# Reading an antibody interface, one mutation at a time

The starting design is an antibody Fv, a pair of heavy-chain and light-chain variable domains, modelled against a translation initiation factor from Planctomycetota. It sits mainly along a helix near the target's C-terminus.

Target sequence: MSRLFAGTEWDQPPQCERCGLFEEECKCPPSTEKAAAKPLASPSSQTARVAVEKRKRGKLMTVVRGLSAAENDLPALLTQLKNCCGAGGTVKEEQIEIQGDHLERIRQMLADMGYRLK

Starting design: VH: EVQLVQSGAEVKKPGESLKISCKGSGYIFTKDFLGWVRQMPGKGLEWMGDITPSSGSTTYSEKFKVQVTISADKSISTAYLQWSSLKASDTAMYYCARLYHNGEILSSNGLDYWGQGTLVTVSS VL: DIVMTQTPLSLSVTPGQPASISCRSSQSLLLGNGNINFHWYLQKPGQSPQLLIYKVSNRASGVPDRFSGSGSGTDFTLKISRVEAEDVGVYYCSQYYMFIGTFGQGTKVEIK

The two are predicted to dock like this:
Amino acid sequence: MSRLFAGTEWDQPPQCERCGLFEEECKCPPSTEKAAAKPLASPSSQTARVAVEKRKRGKLMTVVRGLSAAENDLPALLTQLKNCCGAGGTVKEEQIEIQGDHLERIRQMLADMGYRLK
Amino acid sequence: EVQLVQSGAEVKKPGESLKISCKGSGYIFTKDFLGWVRQMPGKGLEWMGDITPSSGSTTYSEKFKVQVTISADKSISTAYLQWSSLKASDTAMYYCARLYHNGEILSSNGLDYWGQGTLVTVSS
Amino acid sequence: DIVMTQTPLSLSVTPGQPASISCRSSQSLLLGNGNINFHWYLQKPGQSPQLLIYKVSNRASGVPDRFSGSGSGTDFTLKISRVEAEDVGVYYCSQYYMFIGTFGQGTKVEIK
């Protein structure tokens, strides 16, 4: 059962961005830069907002807001935060959501990464 | 002065549930994390997970996160370790310990006070 | 989870002689704030474990100064300058990086 991507039914072999061939058929020289890396802004120039929100059946979610997908690799950040909390989570509408009340731990992890907090 | 007192030894059969306890005194229970450590007979220490008593926030070792539940009742300064269905391989000594951080939770000073241990024996 | 590897796993020491235990982590334990949550514990026979050294080199309360810790990054060492009979037991290194802890395998120290 696939777990990491929304839309796992869309999983296809990766294709080279330069030539359009599948990577196993690509003959382009190796890039010295990582392809498809998102442009990232310094955490210290950004302010994260963390709150606990009640959802259906009284379930608590810890929600991180204020970090745009243009400036952050939100899937990578989600992975770091949910692994530390031992909880499930997702990225929705440029917000990170993690099951449970992990406000204190998530705030400290974000501060350690250099984000300003509100 | 700081004390962690655990519930008594348990003898159980496979498939039974169990909840063991750890009561803290001599410090503000909600100011530090409370961790659980397993020691199988003749084996070393294994970190299982810990809890922030004020919020119920937990972390688990990958090995244990589907095997046990860690919880706390801050109104009685007590943490719990719980199995829904015991296996013979759960036979071990279980320790609780205070994870001291003095407000800086990423800068932990380790497990500075330990309970006396709870021996759990699971056999047919 | 971060793997902690201790060497040796067993140590037989003549009283009054030094002892040294090494611990290696599978990745750097350095946090962004400059701290390293790396600790040493001693479990004497028939007892609960006790904290010996915290954050690499700080002795816990009541720990004699013959115990010292050092290290950085992935390599850490516990030294006992002169082993005494009361030092018998199993020594564990541990880490607590980003809220998930692990222990080393333990080093059993015995008197010869």

Residues are numbered sequentially along each chain, not by an antibody numbering scheme. Every structure and every effect on binding described here comes from computation rather than experiment.

At one end of the helix, the target's Arg105 is surrounded by binder side chains. Heavy-chain Asp50 forms a salt bridge with it, heavy-chain Thr52, Ser57 and Thr59 hydrogen-bond to it, and heavy-chain Phe33 and light-chain Phe99 rest against it. Further along, heavy-chain Ile105 and Leu106 meet the target's Gln108, while the light chain reaches the target's Met109 and Asp112.

Each mutant is made from, and compared with, the best design so far, called the baseline.

## 1. Heavy-chain Ser57→Asn

The predicted verdict on Ser57→Asn is much worse binding. In the baseline, this CDR-H2 serine hydrogen-bonds to the target's His102 and Arg105 and nestles against the histidine. The mutant has no reliable pose, so its contacts are unknown. Asparagine is also polar, but its larger amide may not fit where a hydroxyl does. Serine stays.

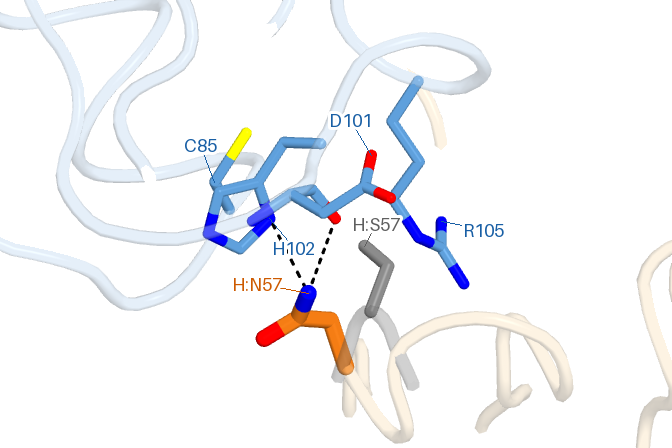
Heavy-chain Ser57→Asn, with the old side chain in gray, the new one in orange, and target Cys85, Asp101, His102 and Arg105 in blue. Dashes in these pictures mark polar contacts in a single prediction; the text counts only contacts that most of the models share.

## 2. Light-chain Met98→Gln

Met98→Gln registers as making little difference to predicted affinity. This CDR-L3 methionine lies against the target's Met109 and Asp112. Glutamine keeps only the Met109 contact, while heavy-chain Leu106 picks up the target's Ala111. Similar in length and flexibility, glutamine seems a passable substitute, but the baseline keeps methionine.

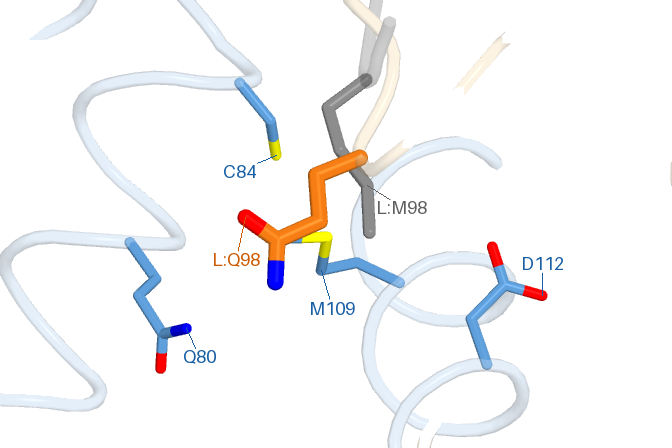
Light-chain Met98→Gln beside target Gln80, Cys84, Met109 and Asp112.

## 3. Heavy-chain Ser57→Gly

Next comes Ser57→Gly, which diminishes predicted binding. Glycine removes the hydroxyl that serine offers to the target's His102 and Arg105, and it may also make the loop floppier. Either could explain the loss, though the mutant cannot be placed on the target with confidence. The mutation is dropped.

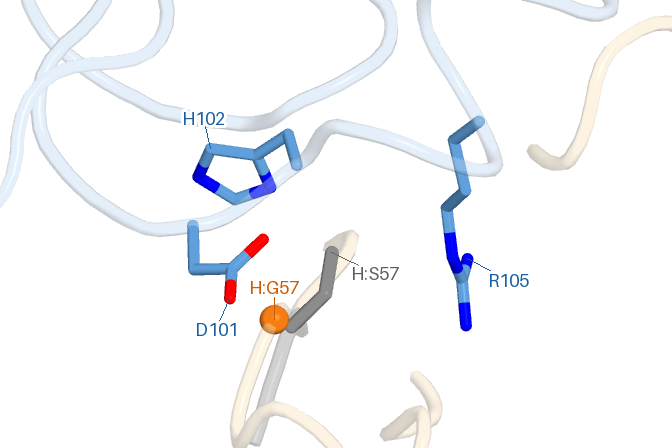
Heavy-chain Ser57→Gly beside target Asp101, His102 and Arg105.

## 4. Heavy-chain Ile51→Trp

Ile51→Trp leaves the modelled hold on the target far looser. This CDR-H2 isoleucine only grazes the target's Arg105, but it lies between heavy-chain Asp50 and Thr52, which both engage that arginine. No dependable pose emerges with tryptophan. Its bulky ring plausibly disturbs the structure that positions those neighbours, and isoleucine is retained.

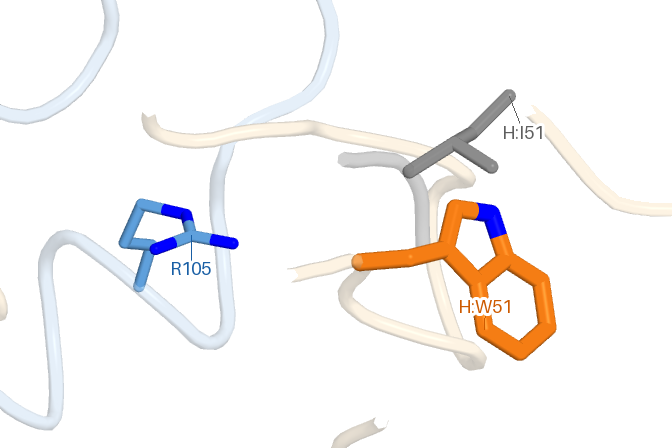
Heavy-chain Ile51→Trp beside target Arg105.

## 5. Light-chain Met98→Ile

With Met98→Ile, the complex is expected to form far less readily. The mutant's placement is too uncertain to show what becomes of the contacts with the target's Met109 and Asp112. Since polar glutamine is tolerated here and hydrophobic isoleucine is not, shape probably matters more than greasiness: isoleucine is shorter and branches next to the backbone. Methionine stays.

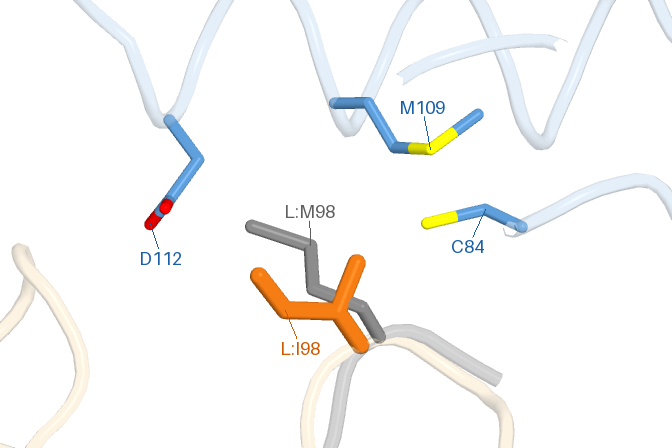
Light-chain Met98→Ile, laid onto the baseline's pose, with target Cys84, Met109 and Asp112.

## 6. Heavy-chain Phe33→Glu

Relative to the baseline, Phe33→Glu makes a much poorer predicted binder. The CDR-H1 phenylalanine leans on the target's Arg105, whereas the mutant has no trustworthy pose. An acid near an arginine can look attractive, but this one replaces a broad aromatic surface and may repel heavy-chain Asp50, which already pairs with that charge. The starting design remains the baseline.

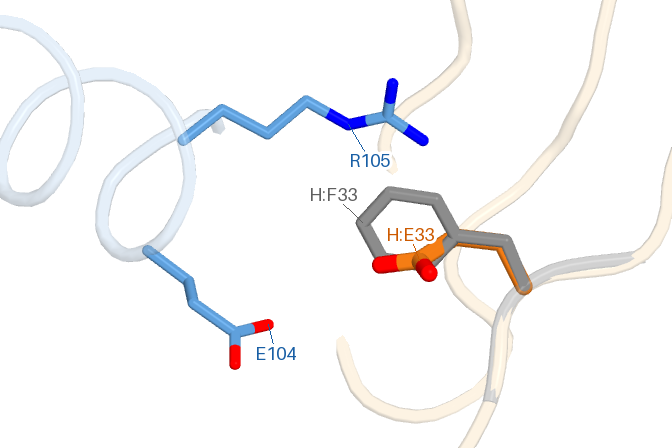
Heavy-chain Phe33→Glu, laid onto the baseline's pose, with target Glu104 and Arg105.

## 7. Heavy-chain Thr52→Val

For Thr52→Val, the computed verdict is improved binding. Threonine in this CDR-H2 position hydrogen-bonds to the target's Arg105. Valine has nearly the same shape, with a methyl in place of the hydroxyl, and packs against the target's Glu104 instead. Heavy-chain Ile105 also loses contact with the target's Gln108.

The hydrogen bond appears dispensable, perhaps because the arginine has other polar partners. Val52 enters the baseline.

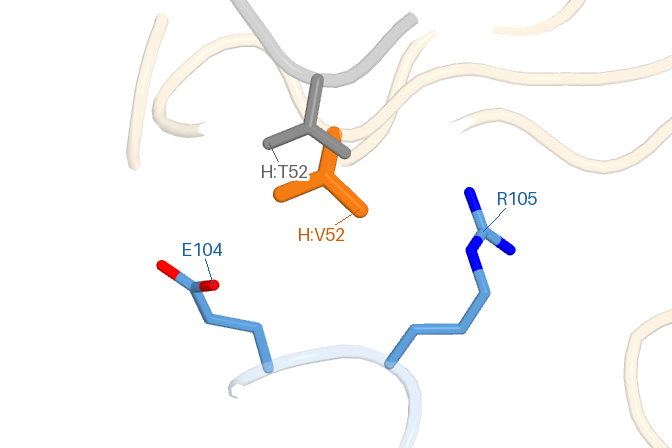
Heavy-chain Thr52→Val beside target Glu104 and Arg105.

## 8. Heavy-chain Ser108→Leu

Ser108→Leu registers as a gain in predicted affinity. The CDR-H3 serine makes no consistent contact with the target, while leucine reaches the target's Gln108 and packs against it. Heavy-chain His101 gains a hydrogen bond to the same glutamine. Meanwhile, heavy-chain Phe33 and Thr59 lose their packing against the target's Arg105 and Cys84, respectively.

The larger nonpolar side chain probably helps by covering helix surface that serine leaves open. Leu108 is carried forward with Val52.

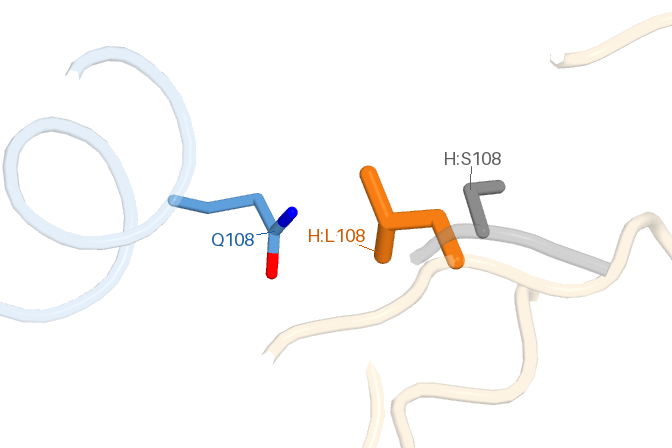
Heavy-chain Ser108→Leu beside target Gln108.

## 9. Light-chain Phe99→Tyr

Here the mutation is Phe99→Tyr, and predicted binding is sharply diminished. In the current baseline, this CDR-L3 ring sits among the target's Cys84, Arg105, Gln108 and Met109. Tyrosine adds just a hydroxyl, yet the mutant has no convincing pose. In such an enclosed spot, that group may lack either room or a hydrogen-bond partner. Tyrosine is not kept.

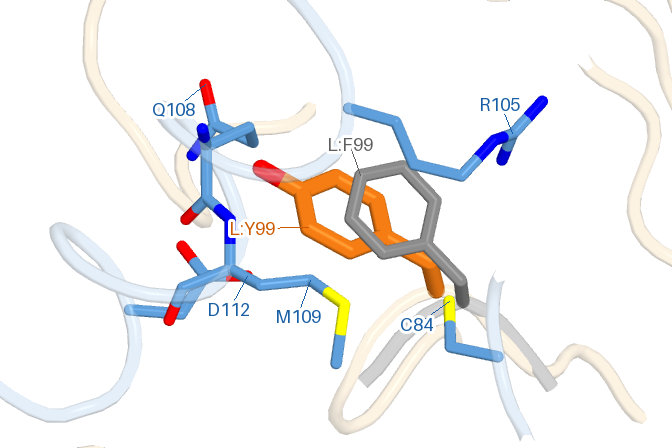
Light-chain Phe99→Tyr, laid onto the baseline's pose, with target Cys84, Arg105, Gln108, Met109 and Asp112.

## 10. Heavy-chain Leu106→Val

Leu106→Val leaves the predicted grip about as it was. The CDR-H3 leucine touches the target's Ala111 and Leu117 and makes a backbone hydrogen bond to its Gln108. The shorter valine merely brushes that glutamine, and heavy-chain Ser107 loses its own backbone bond to it. However, heavy-chain Ile105 gains packing against the target's Arg107, Gln108 and Ala111, which may compensate. The baseline keeps leucine.

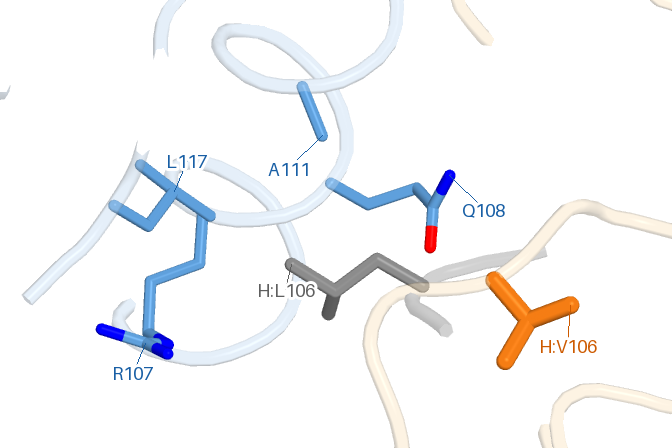
Heavy-chain Leu106→Val beside target Arg107, Gln108, Ala111 and Leu117.

## 11. Heavy-chain His101→Leu

With His101→Leu, the complex is predicted to form about as readily as before. The CDR-H3 histidine hydrogen-bonds to the target's Gln108, which leucine hardly reaches. The backbone bond from heavy-chain Ser107 to that glutamine also disappears. These bonds seem to contribute little overall, possibly because water can replace them. Histidine stays.

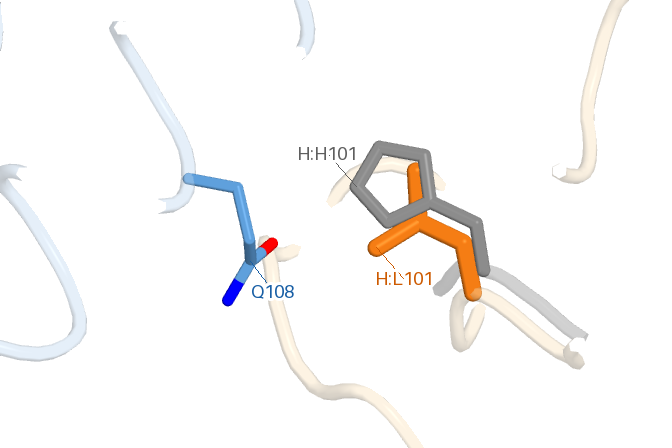
Heavy-chain His101→Leu beside target Gln108.

## 12. Light-chain Gly32→Tyr

Compared with the baseline, Gly32→Tyr gives a far poorer predicted binder. This CDR-L1 glycine forms a backbone-to-backbone hydrogen bond with the target's Asp112. Tyrosine preserves it and adds packing against the target's Pro43 and Met113, but light-chain Asn33 loses its own backbone bond to that aspartate.

Contacts also shift in the heavy chain. Ile105 gains the target's Arg107, Gln108 and Leu117, while Leu106 loses the target's Leu117 and Ser107 loses its bond to the target's Gln108. These exchanges do not clearly explain so large a drop, though the light-chain loop may need a backbone shape that glycine adopts easily. Glycine is retained.

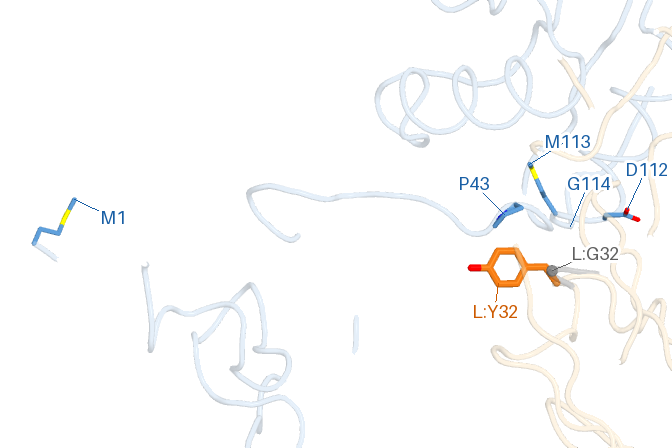
Light-chain Gly32→Tyr with target Met1, Pro43, Asp112, Met113 and Gly114.

## 13. Light-chain Phe99→Met

The predicted verdict on Phe99→Met is improved binding. Methionine meets the same target residues as phenylalanine: Cys84, Arg105, Gln108 and Met109. Heavy-chain Asp50 gains a backbone hydrogen bond to the target's Arg105. Light-chain Asn33 gives up its packing and backbone bond with the target's Asp112, and heavy-chain Ser107 its backbone bond to the target's Gln108.

Together with the tyrosine result, this suggests a snug site where a flexible nonpolar chain settles more easily than a rigid ring. Met99 joins the baseline.

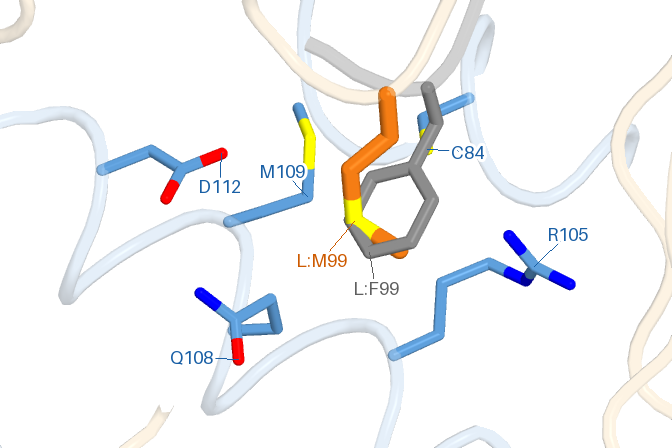
Light-chain Phe99→Met beside target Cys84, Arg105, Gln108, Met109 and Asp112.

## 14. Heavy-chain Ser57→Trp

Ser57→Trp registers as a large loss of predicted affinity. Serine still hydrogen-bonds to the target's His102 and Arg105 in this baseline. Tryptophan yields no reliable pose and is probably too large for the space. With asparagine and glycine also faring worse, the position appears to need both small size and a hydroxyl. Serine stays.

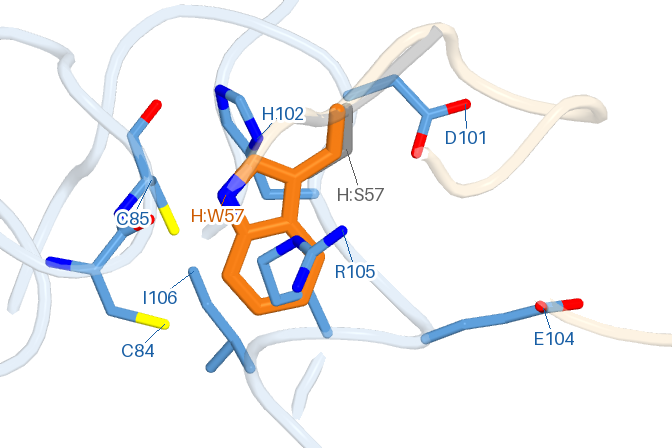
Heavy-chain Ser57→Trp, laid onto the baseline's pose, with target Cys84, Cys85, Asp101, His102, Glu104, Arg105 and Ile106.

## 15. Heavy-chain Ser107→Gln

Next is Ser107→Gln, and computed binding is essentially unaffected. In this baseline the CDR-H3 serine only skims the target's Gln108, and glutamine does the same. The extra length apparently finds nothing useful to hold, and the baseline is unchanged.

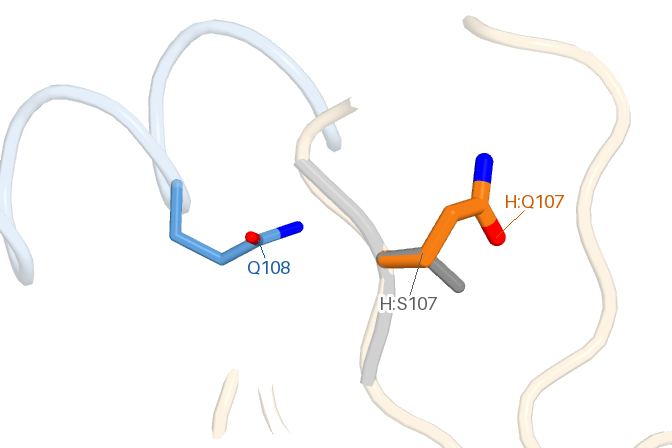
Heavy-chain Ser107→Gln beside target Gln108.

## 16. Heavy-chain Val52→Thr

Val52→Thr leaves the modelled hold roughly unchanged. Restoring threonine trades packing against the target's Glu104 for the original hydrogen bond to its Arg105. Valine's advantage in mutant 7 is no longer evident with heavy-chain Leu108 and light-chain Met99 present. The preference may depend on the surrounding design, though the contacts do not show why. Valine remains.

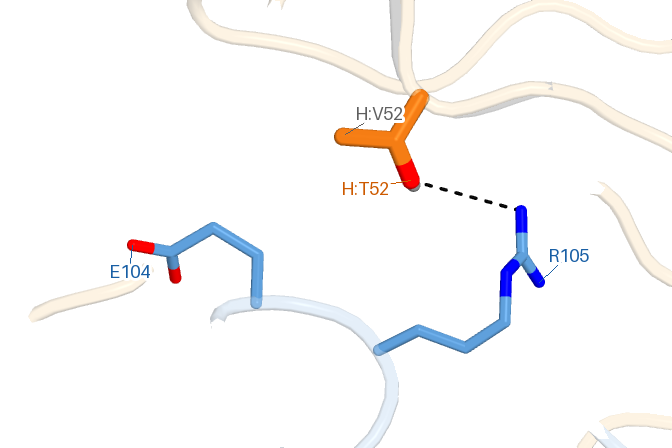
Heavy-chain Val52→Thr beside target Glu104 and Arg105.

## The final design

The best design in the series is mutant 13, which combines heavy-chain Thr52→Val/Ser108→Leu with light-chain Phe99→Met. Its predicted binding is far better than the starting design's, and its interface is modelled with confidence.

Final design: VH: EVQLVQSGAEVKKPGESLKISCKGSGYIFTKDFLGWVRQMPGKGLEWMGDIVPSSGSTTYSEKFKVQVTISADKSISTAYLQWSSLKASDTAMYYCARLYHNGEILSLNGLDYWGQGTLVTVSS VL: DIVMTQTPLSLSVTPGQPASISCRSSQSLLLGNGNINFHWYLQKPGQSPQLLIYKVSNRASGVPDRFSGSGSGTDFTLKISRVEAEDVGVYYCSQYYMMIGTFGQGTKVEIK

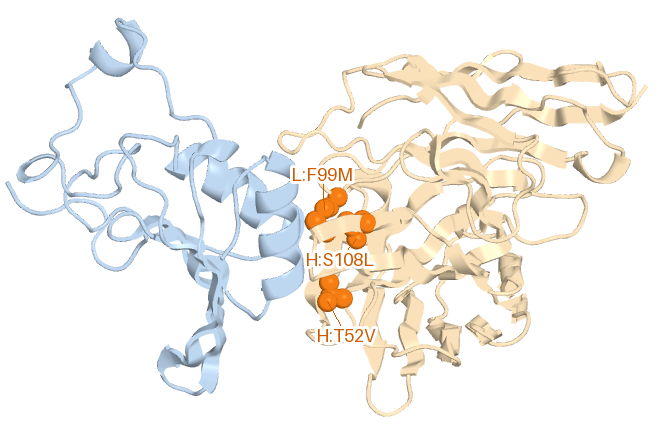
The whole final complex, with the target in pale blue, the binder in pale orange, and side chains that differ from the start as orange spheres.

## What this target wants from a binder

The predictions favor compact polar partners around the target's Arg105: an acid at heavy-chain Asp50 and hydroxyls at heavy-chain Ser57 and Thr59. Ser57 also engages the target's His102 and outperforms every replacement tried. The roles of Asp50 and Thr59 rest on modelled contacts alone, as does that of heavy-chain Ser55 at the target's Asp101.

Along the helix, they favor nonpolar side chains of suitable shape. Heavy-chain Leu108 covers the target's Gln108, and flexible methionines at light-chain positions 98 and 99 meet its Met109, with glutamine an acceptable alternative at 98. Light-chain Gly32 holds the target's Asp112 through the backbone. There is more latitude at heavy-chain positions 101, 106 and 107, and at heavy-chain position 52 valine matches or beats threonine.

The predictions disfavor enlarging or removing the heavy-chain Ser57 side chain, tryptophan at heavy-chain 51 and glutamate at heavy-chain 33. In the light chain, they argue against isoleucine at 98 and tyrosine at 32 or 99. Added contact appears to help only where the side chain fits the space and the loop that carries it.